The target, a putative bacterial nuclease of the restriction endonuclease-like (RecB) superfamily: MTTLIPAPDGSYVSLLAELKERIRAARLKAAVAVNQELITLYWSIGRDILARQAAEGWGARVIDRLAADLGRDFPEMTGLSPRNLKYIRAFAEAFPNEEIVQQLVAHLPWGHNVKLIEMLKDSEERLWYAR

The starting binder, an antibody Fv: VH: EVQLVQSGAEVKKPGSSVKVSCKASGGDFLEAYISWVRQAPGQGLEWMGAILPIFDHANYAQKFQGRVTITADESTSTAYMELSSLRSEDTAVYYCARSEDPETRLEYWGQGTLVTVSS VL: NFMLTQPHSVSESPGKTVTISCTRSSGKIEFFYIQWYQQRPGSAPTTVIYEFDKRASGVPDRFSGSIDSSSNSASLTISGLKTEDEADYYCQSTESVRTRRIFGGGTKLTVL

A model of the two together, with the target as the first chain:
Amino acid sequence: MTTLIPAPDGSYVSLLAELKERIRAARLKAAVAVNQELITLYWSIGRDILARQAAEGWGARVIDRLAADLGRDFPEMTGLSPRNLKYIRAFAEAFPNEEIVQQLVAHLPWGHNVKLIEMLKDSEERLWYAR
Amino acid sequence: EVQLVQSGAEVKKPGSSVKVSCKASGGDFLEAYISWVRQAPGQGLEWMGAILPIFDHANYAQKFQGRVTITADESTSTAYMELSSLRSEDTAVYYCARSEDPETRLEYWGQGTLVTVSS
Amino acid sequence: NFMLTQPHSVSESPGKTVTISCTRSSGKIEFFYIQWYQQRPGSAPTTVIYEFDKRASGVPDRFSGSIDSSSNSASLTISGLKTEDEADYYCQSTESVRTRRIFGGGTKLTVL
Repeated sequence: MTTLIPAPDGSYVSLLAELKERIRAARLKAAVAVNQELITLYWSIGRDILARQAAEGWGARVIDRLAADLGRDFPEMTGLSPRNLKYIRAFAEAFPNEEIVQQLVAHLPWGHNVKLIEMLKDSEERLWYAR
Repeated sequence: EVQLVQSGAEVKKPGSSVKVSCKASGGDFLEAYISWVRQAPGQGLEWMGAILPIFDHANYAQKFQGRVTITADESTSTAYMELSSLRSEDTAVYYCARSEDPETRLEYWGQGTLVTVSS
Repeated sequence: NFMLTQPHSVSESPGKTVTISCTRSSGKIEFFYIQWYQQRPGSAPTTVIYEFDKRASGVPDRFSGSIDSSSNSASLTISGLKTEDEADYYCQSTESVRTRRIFGGGTKLTVL
């Protein structure tokens, strides 16, 4: 049917419901994929920070300087604050095995609250980590 | 508004273990570090280790590696420090203390728990 | 792995100025924040200075902190010394690996 003029019938209502569900599922999948890429990036940054602390004797003031420099060059990224870089470092120290990190990516929201749930607010089936 | 309340004083025999609790109220328990610091009579402060509860991740001072275990229970907002194989030189006041990150100030302190190790 | 060295004791008269030093044995002091804690007998420590030179809430402005890169040391300075300033003072820093905290040995401040 090439027009939308007629009043909806059962076939139209069925199609509309199916398309809505397909759009919601695709949006959820895209949001999860973006979050997984960010967690993987943050983990890798954390690994690099730990390595440089070991090799070059960096302390917390150097980490704070790094956060300021990154925040200047990437102002749109809210996850590069001094506090978050230290959480990123702690994350990488706690989970040094990349395979385990890949396992966690689907379940552990980055940060200290239910941000994953907020990004996936249309999800009816998502696991909650009450925080 | 953050408060840290520790368990009461203990008297222990050499070779036993002690587990001191630190109940936090106010603030976000999962996202802050809980450190354990001890002080023997007439002596200075000695950092033992800390935990970040959200990742269940503890770091220990080299001196205590293998004898100390620091844990956290999110459901009760309580951190624990367990010291094993006690000796008389472990007689001290044991403090818990909270910080926002592992390098900045220990801003909130518990009242201290006296552990006495004697035969 | 490093040490923080403080004088064992210092004393000074009310109204005068005292400086307590804290020397870091390895690693550049400017890379590792220094905190200063005050402890009165029978009490838990309280923060007076954090991150080199920041005063904790409620700490009088006669307390100040500084570092000197050439001597690899930090200093706590208390001006207008009062009898209530009589306490033990500890500096504290961290190492780079595993973010372990280390306290200085402490300085007993006596106000005459």

The site includes a target loop, Gly57 to Gly59, and the helical residues around it, among them Gln53, Ala60, Arg61 and Asp64. It continues across a helical surface where Arg83, Lys86, Arg89 and Glu93 mix with the less polar Tyr87, Ala90 and Phe91.

All structures and binding outcomes here are computed predictions, not measurements. Binder residues are marked HC (heavy chain) or LC (light chain) and numbered sequentially along each chain; unmarked residues belong to the target. Each mutant is compared with the parent sequence, the best design up to that point.

Up, down, or flat: predicted binding with leucine in place of HC Glu31?

Result: Flat, so the parent sequence stays. This CDR-H1 position gives up a salt bridge with Arg83, keeps its backbone hydrogen bond to Tyr87 and now rests against Met119. HC Pro102 and HC Glu103 also gain contacts with Lys86, which may help offset the lost charge pair.

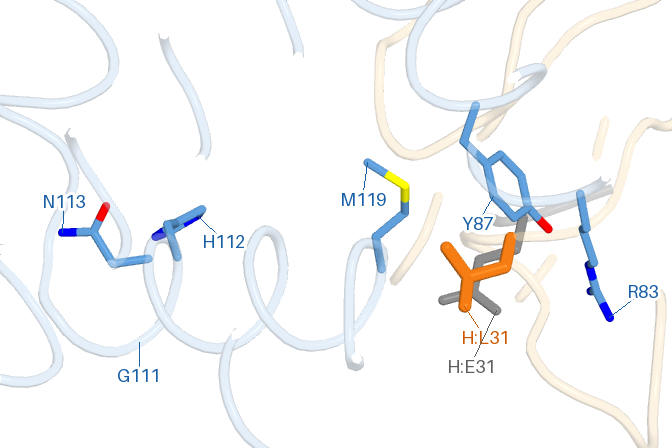
Leucine in place of HC Glu31 near Arg83, Tyr87 and Met119, with the old side chain gray, the new one orange and target residues blue. The close-ups each come from a single predicted structure, whose polar contacts are dashed; the text follows the consensus of the predictions, so the two can differ.

Is arginine in place of LC Tyr33 predicted to be deleterious to binding?

Result: Yes, severely, and the substitution is dropped. The CDR-L1 tyrosine lies against Ala60, Arg61 and Asp64 and hydrogen-bonds to Asp64. With arginine, no reliable bound arrangement emerges. Arginine could in principle pair with Asp64, but losing the ring and adding a positive charge beside Arg61 probably cost more.

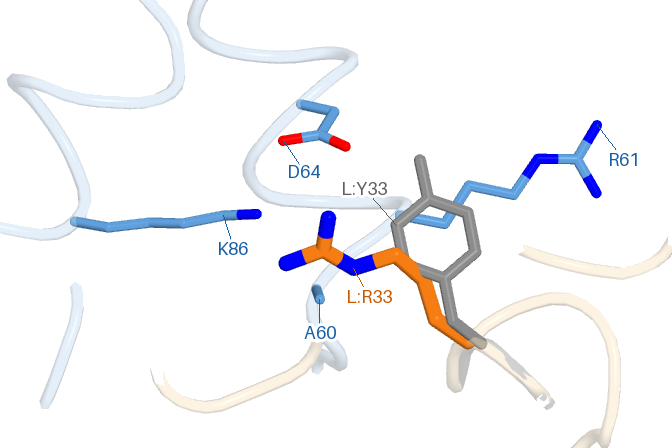
Arginine in place of LC Tyr33, overlaid on the parent's pose, with Ala60, Arg61, Asp64 and Lys86.

Is the modelled effect of aspartate in place of HC Glu103 on affinity enhancing, neutral, or detrimental?

Result: Neutral, and glutamate is retained. The shorter CDR-H3 acid preserves the Ala60 contact and the Arg89 salt bridge while adding packing and a salt bridge with Lys86. LC Ser96 also reaches Trp58. Either acid seems to suit this basic patch, and the extra contacts bring no clear benefit.

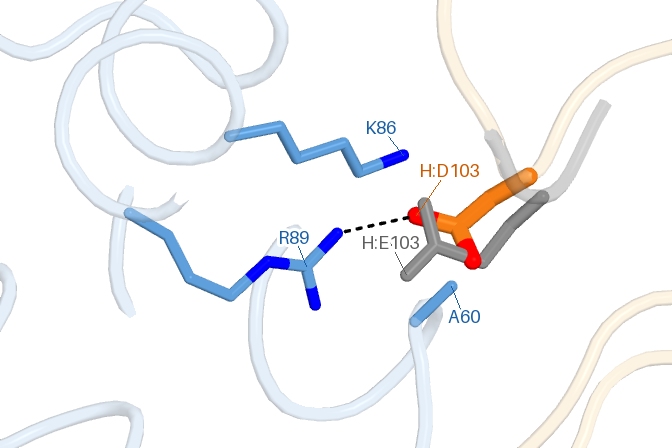
Aspartate in place of HC Glu103, with Ala60, Lys86 and Arg89.

If tyrosine were put in place of LC Phe31, would predicted binding suffer?

Result: No, it would improve, and this mutant becomes the parent sequence. The CDR-L1 phenylalanine touches Val62 and makes backbone-to-backbone hydrogen bonds with Ala60 and Arg61. Tyrosine keeps these, adds packing against Trp58 and extends the backbone pairing to Gly59. The gain may come from better seating of the two loops, since the hydroxyl has no evident hydrogen-bond partner on the target.

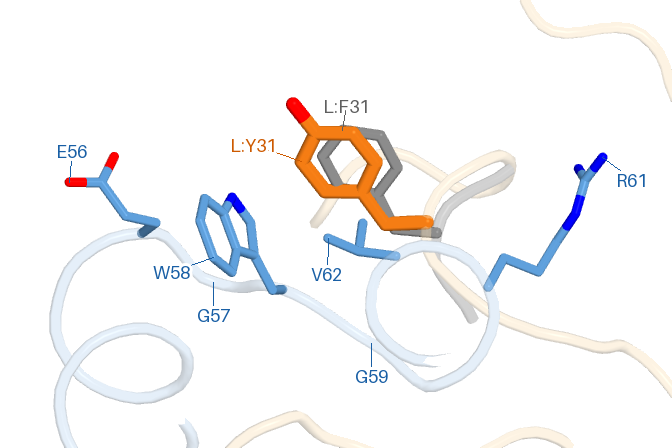
Tyrosine in place of LC Phe31, with Trp58, Gly59, Arg61 and Val62.

With arginine in place of HC Tyr33, is the binder expected to hold the target any differently?

Result: Yes, its predicted hold is far weaker, so the parent sequence stands. This CDR-H1 tyrosine only grazes Lys86 and Ala90, yet the mutant cannot be placed on the target with confidence. Repulsion between arginine and Lys86 is a plausible cause.

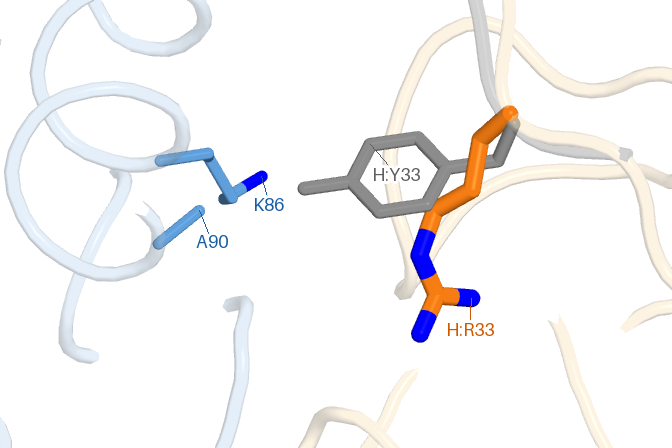
Arginine in place of HC Tyr33, overlaid on the parent's pose, with Lys86 and Ala90.

Up, down, or flat: computed binding with leucine in place of HC Asp101?

Result: Sharply down, and aspartate stays. In CDR-H3 it sits against Lys86 and forms a salt bridge with it, whereas the mutant has no dependable binding mode. Leucine is similarly branched but uncharged, suggesting that the carboxylate is what this spot needs.

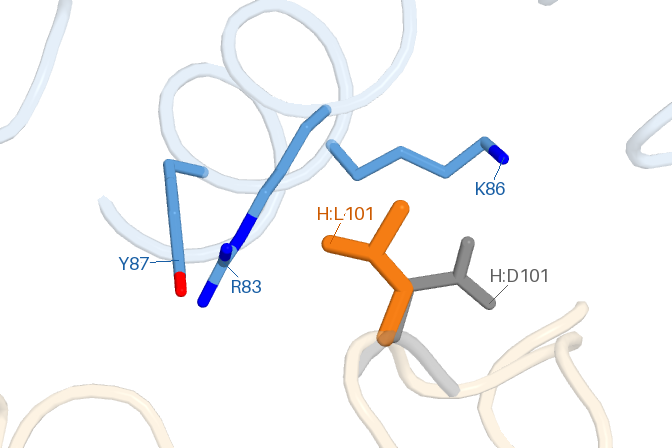
Leucine in place of HC Asp101, overlaid on the parent's pose, with Arg83, Lys86 and Tyr87.

Is methionine in place of LC Phe32 deleterious to modelled binding?

Result: Yes, strongly, and it is not carried forward. The CDR-L1 phenylalanine covers Trp58 and Gly59, and with methionine the bound position becomes uncertain. Glycine leaves backbone exposed, and a flat ring probably fits that surface better than a flexible chain.

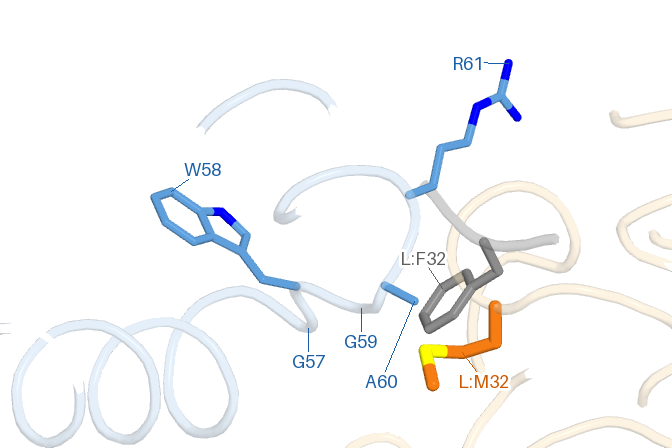
Methionine in place of LC Phe32, with the target stretch from Gly57 to Arg61.

How does tryptophan in place of HC Glu100 classify for predicted affinity: enhancing, neutral, or detrimental?

Result: Neutral, leaving the parent sequence unchanged. This CDR-H3 position trades its salt bridge with Arg83 for packing against the same residue, while LC Arg98 gains a salt bridge with Glu93. The gains and the loss may roughly cancel.

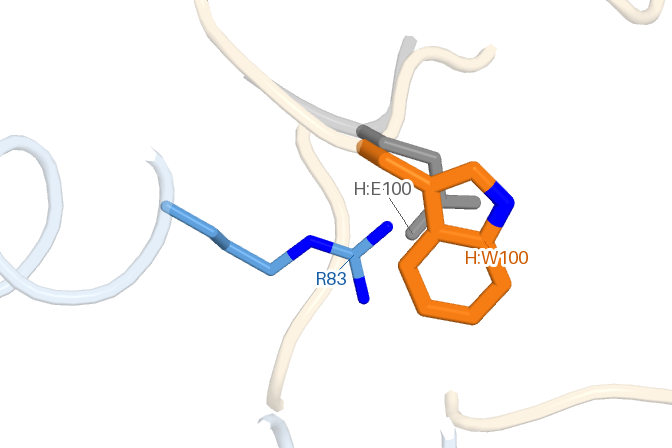
Tryptophan in place of HC Glu100, with Arg83.

If aspartate were put in place of HC Glu100, would computed binding suffer?

Result: No, it would hold steady, and glutamate remains. The shorter acid hardly reaches Arg83 and loses the salt bridge, while HC Glu103 gains one with Lys86. Together with the tryptophan mutant, this suggests that the charge pair at HC position 100 is dispensable.

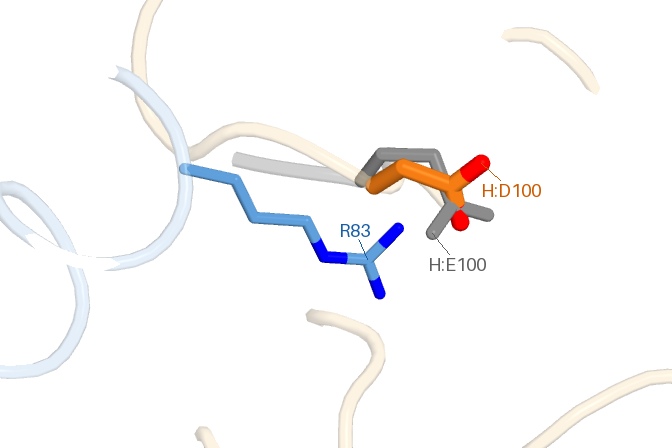
Aspartate in place of HC Glu100, with Arg83.

With valine in place of LC Phe32, does the modelled binder hold on any differently?

Result: Yes, its predicted hold weakens, so phenylalanine is kept. Packing against Trp58 and Gly59 gives way to glancing contact with Gly59, Ala60 and Arg61. LC Tyr33 also stops packing against Asp64, although HC Glu103 gains a hydrogen bond to the Ala60 backbone. As with methionine, being hydrophobic appears insufficient without the ring.

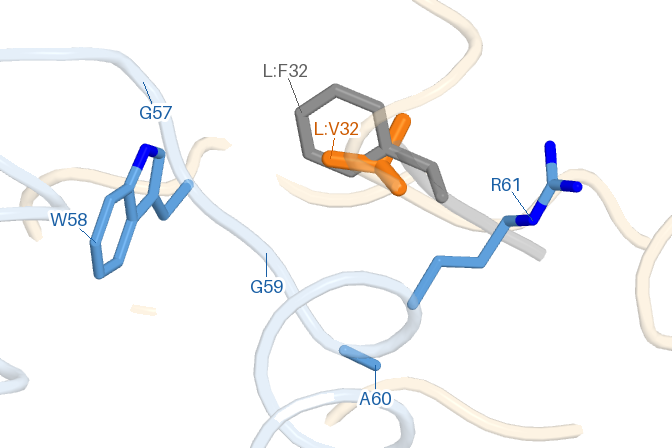
Valine in place of LC Phe32, with Trp58, Gly59, Ala60 and Arg61.

Up, down, or flat: expected binding with leucine in place of LC Tyr33?

Result: Far down, and tyrosine stays. Leucine cannot supply the hydrogen bond to Asp64 or lay a ring across Ala60 and Arg61, and no convincing complex forms in the prediction. Both a charged and a nonpolar replacement fare badly, which points to tyrosine's ring, its hydroxyl or both.

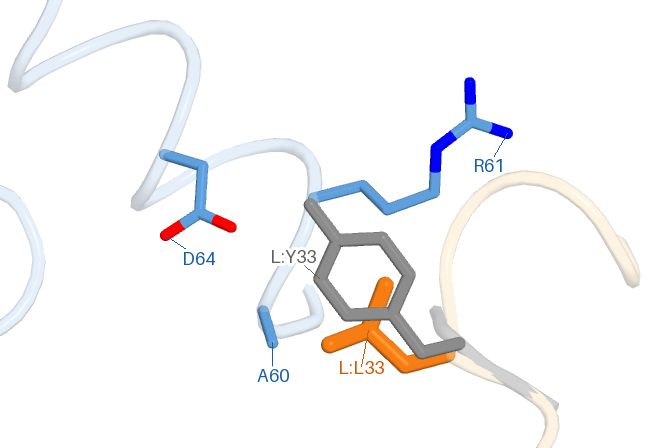
Leucine in place of LC Tyr33, overlaid on the parent's pose, with Ala60, Arg61 and Asp64.

Is tryptophan in place of LC Tyr31 deleterious to predicted binding?

Result: No, it is neutral, and the parent sequence keeps tyrosine. The larger ring still meets Trp58 and Val62 and adds Gly57. Backbone pairing persists with Ala60 and Arg61 but is lost with Gly59, apparently an even trade.

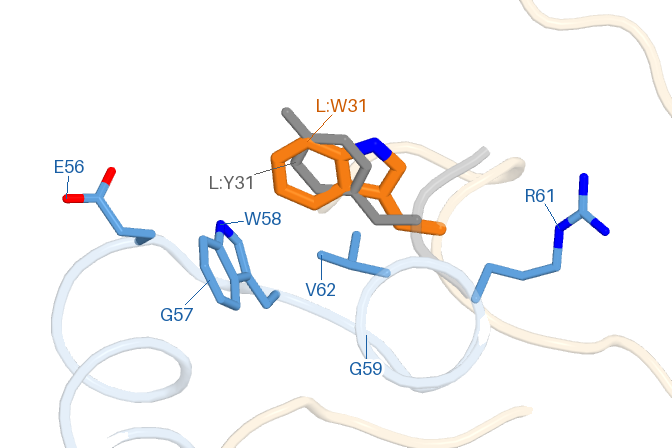
Tryptophan in place of LC Tyr31, with Gly57, Trp58, Gly59 and Val62.

Is tryptophan in place of HC Tyr33 enhancing, neutral, or detrimental for computed affinity?

Result: Enhancing, and the substitution enters the parent sequence. Where tyrosine only brushes Lys86 and Ala90, tryptophan presses against Lys86 and Tyr87. HC Asn59 gains a hydrogen bond to Glu93. Lys86 picks up packing from HC Pro102 and a salt bridge from HC Glu103, while losing packing from HC Asp101. The broad indole probably fills spare room without the charge that arginine brings.

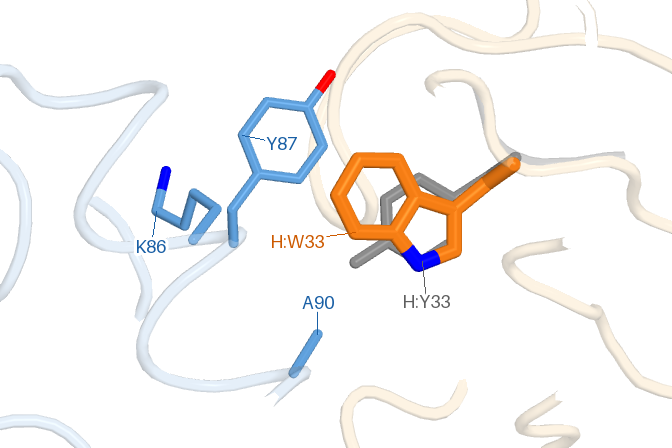
Tryptophan in place of HC Tyr33, with Lys86, Tyr87 and Ala90.

If aspartate were put in place of LC Ser96, would modelled binding suffer?

Result: Yes, it would, so serine is retained. This CDR-L3 serine nestles against Gln53 and Gly57, makes a backbone hydrogen bond to Gln53 and hydrogen-bonds to the backbone of Gly57 and Trp58. Aspartate keeps only the Gly57 packing, and the bond from HC Asn59 to Glu93 also disappears. Unlike a hydroxyl, a carboxylate cannot donate a hydrogen bond, which may explain the poorer fit.

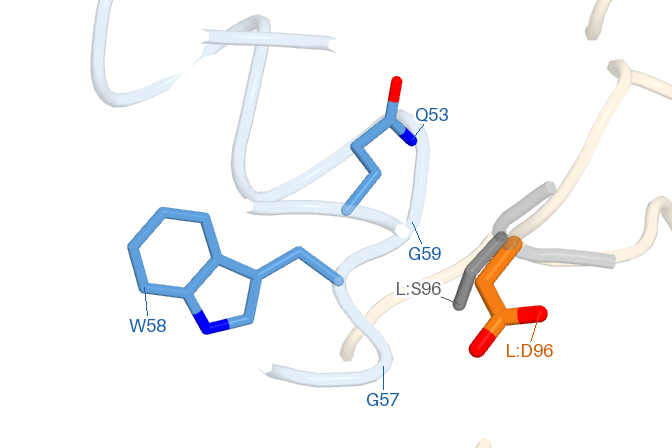
Aspartate in place of LC Ser96, with Gln53, Gly57, Trp58 and Gly59.

With alanine in place of LC Phe52, is the binder predicted to hold on any differently?

Result: Yes, it is expected to hold on better, and this mutant becomes the parent sequence. The CDR-L2 phenylalanine leans on Arg61, which alanine scarcely reaches, and LC Glu30 loses its backbone hydrogen bond to that arginine. However, HC Glu100 gains packing and a backbone hydrogen bond with Arg83, and HC Asp101 again rests against Lys86. The local contacts do not explain the gain; removing bulk may let the HC settle closer.

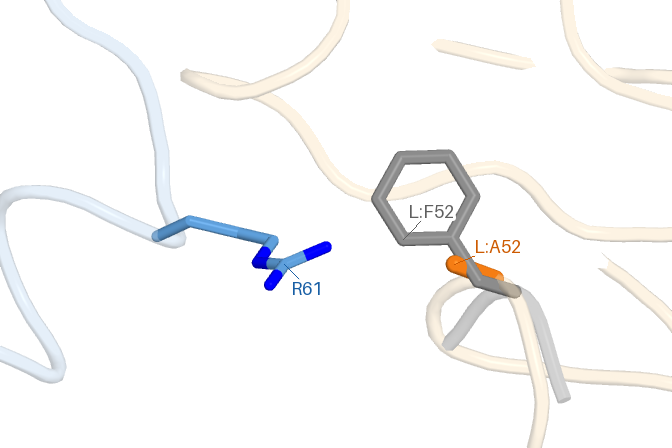
Alanine in place of LC Phe52, with Arg61.

Up, down, or flat: predicted binding with proline in place of HC Thr104?

Result: Down by a large margin, and threonine stays. Neither residue makes lasting contact with the target from this CDR-H3 position. Yet HC Glu31 loses a backbone hydrogen bond to Arg83, HC Trp33 its packing against Tyr87, and HC Asn59 its bond to Glu93. Proline restricts the backbone and lacks an amide hydrogen, so it may reshape the loop and disturb its neighbors.

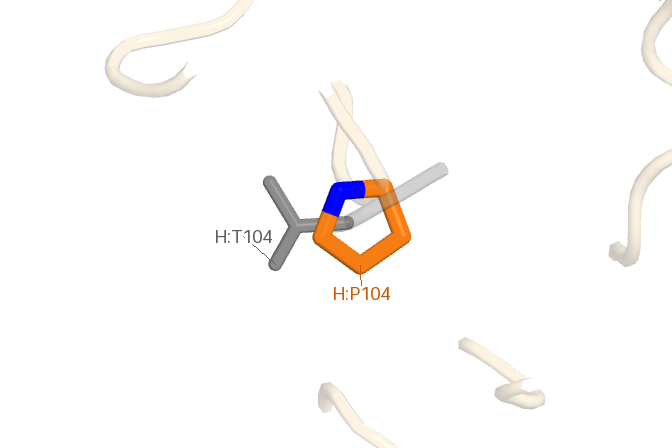
Proline in place of HC Thr104, with no target residue near enough to draw.

The best design overall carries tyrosine in place of LC Phe31, tryptophan in place of HC Tyr33 and alanine in place of LC Phe52. Its predicted binding is far better than that of the starting binder, and its interface is modelled with moderate confidence.

Its sequence: VH: EVQLVQSGAEVKKPGSSVKVSCKASGGDFLEAWISWVRQAPGQGLEWMGAILPIFDHANYAQKFQGRVTITADESTSTAYMELSSLRSEDTAVYYCARSEDPETRLEYWGQGTLVTVSS VL: NFMLTQPHSVSESPGKTVTISCTRSSGKIEYFYIQWYQQRPGSAPTTVIYEADKRASGVPDRFSGSIDSSSNSASLTISGLKTEDEADYYCQSTESVRTRRIFGGGTKLTVL

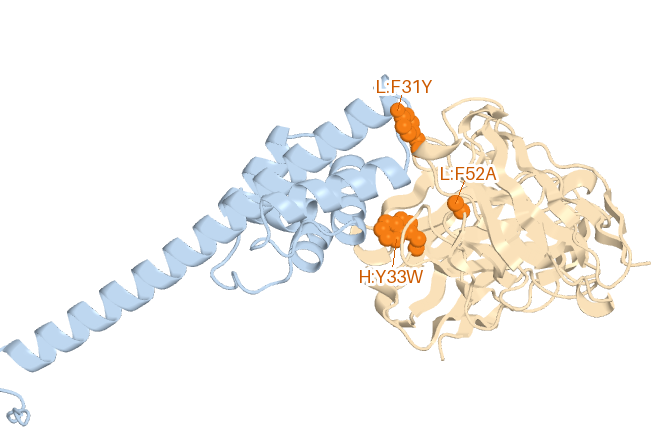
The whole final complex, with the target pale blue, the binder pale orange and the side chains that differ from the start as orange spheres.

What does this target want from a binder?

Along Trp58 to Asp64, the predictions favor an aromatic CDR-L1: tyrosine or tryptophan at LC position 31, phenylalanine at LC 32 over Trp58 and Gly59, and tyrosine at LC 33 bonding to Asp64. Nearby, they prefer serine at LC 96 for the target's loop backbone, and a small alanine over phenylalanine at LC 52.

Around Lys86 and Arg89, they favor aspartate at HC 101 and tryptophan at HC 33, and accept either acid at HC 103. HC Leu52, HC Ile54 and HC Phe55 cover hydrophobic surface that includes Tyr87, Phe91 and Ile117, while HC His57 and HC Asn59 hydrogen-bond to Glu93, though none of these is tested by substitution. HC positions 31 and 100 tolerate losing their salt bridges with Arg83.

The predictions argue against arginine at position 33 of either chain, nonaromatic residues at LC 32 or LC 33, leucine at HC 101, aspartate at LC 96 and proline at HC 104.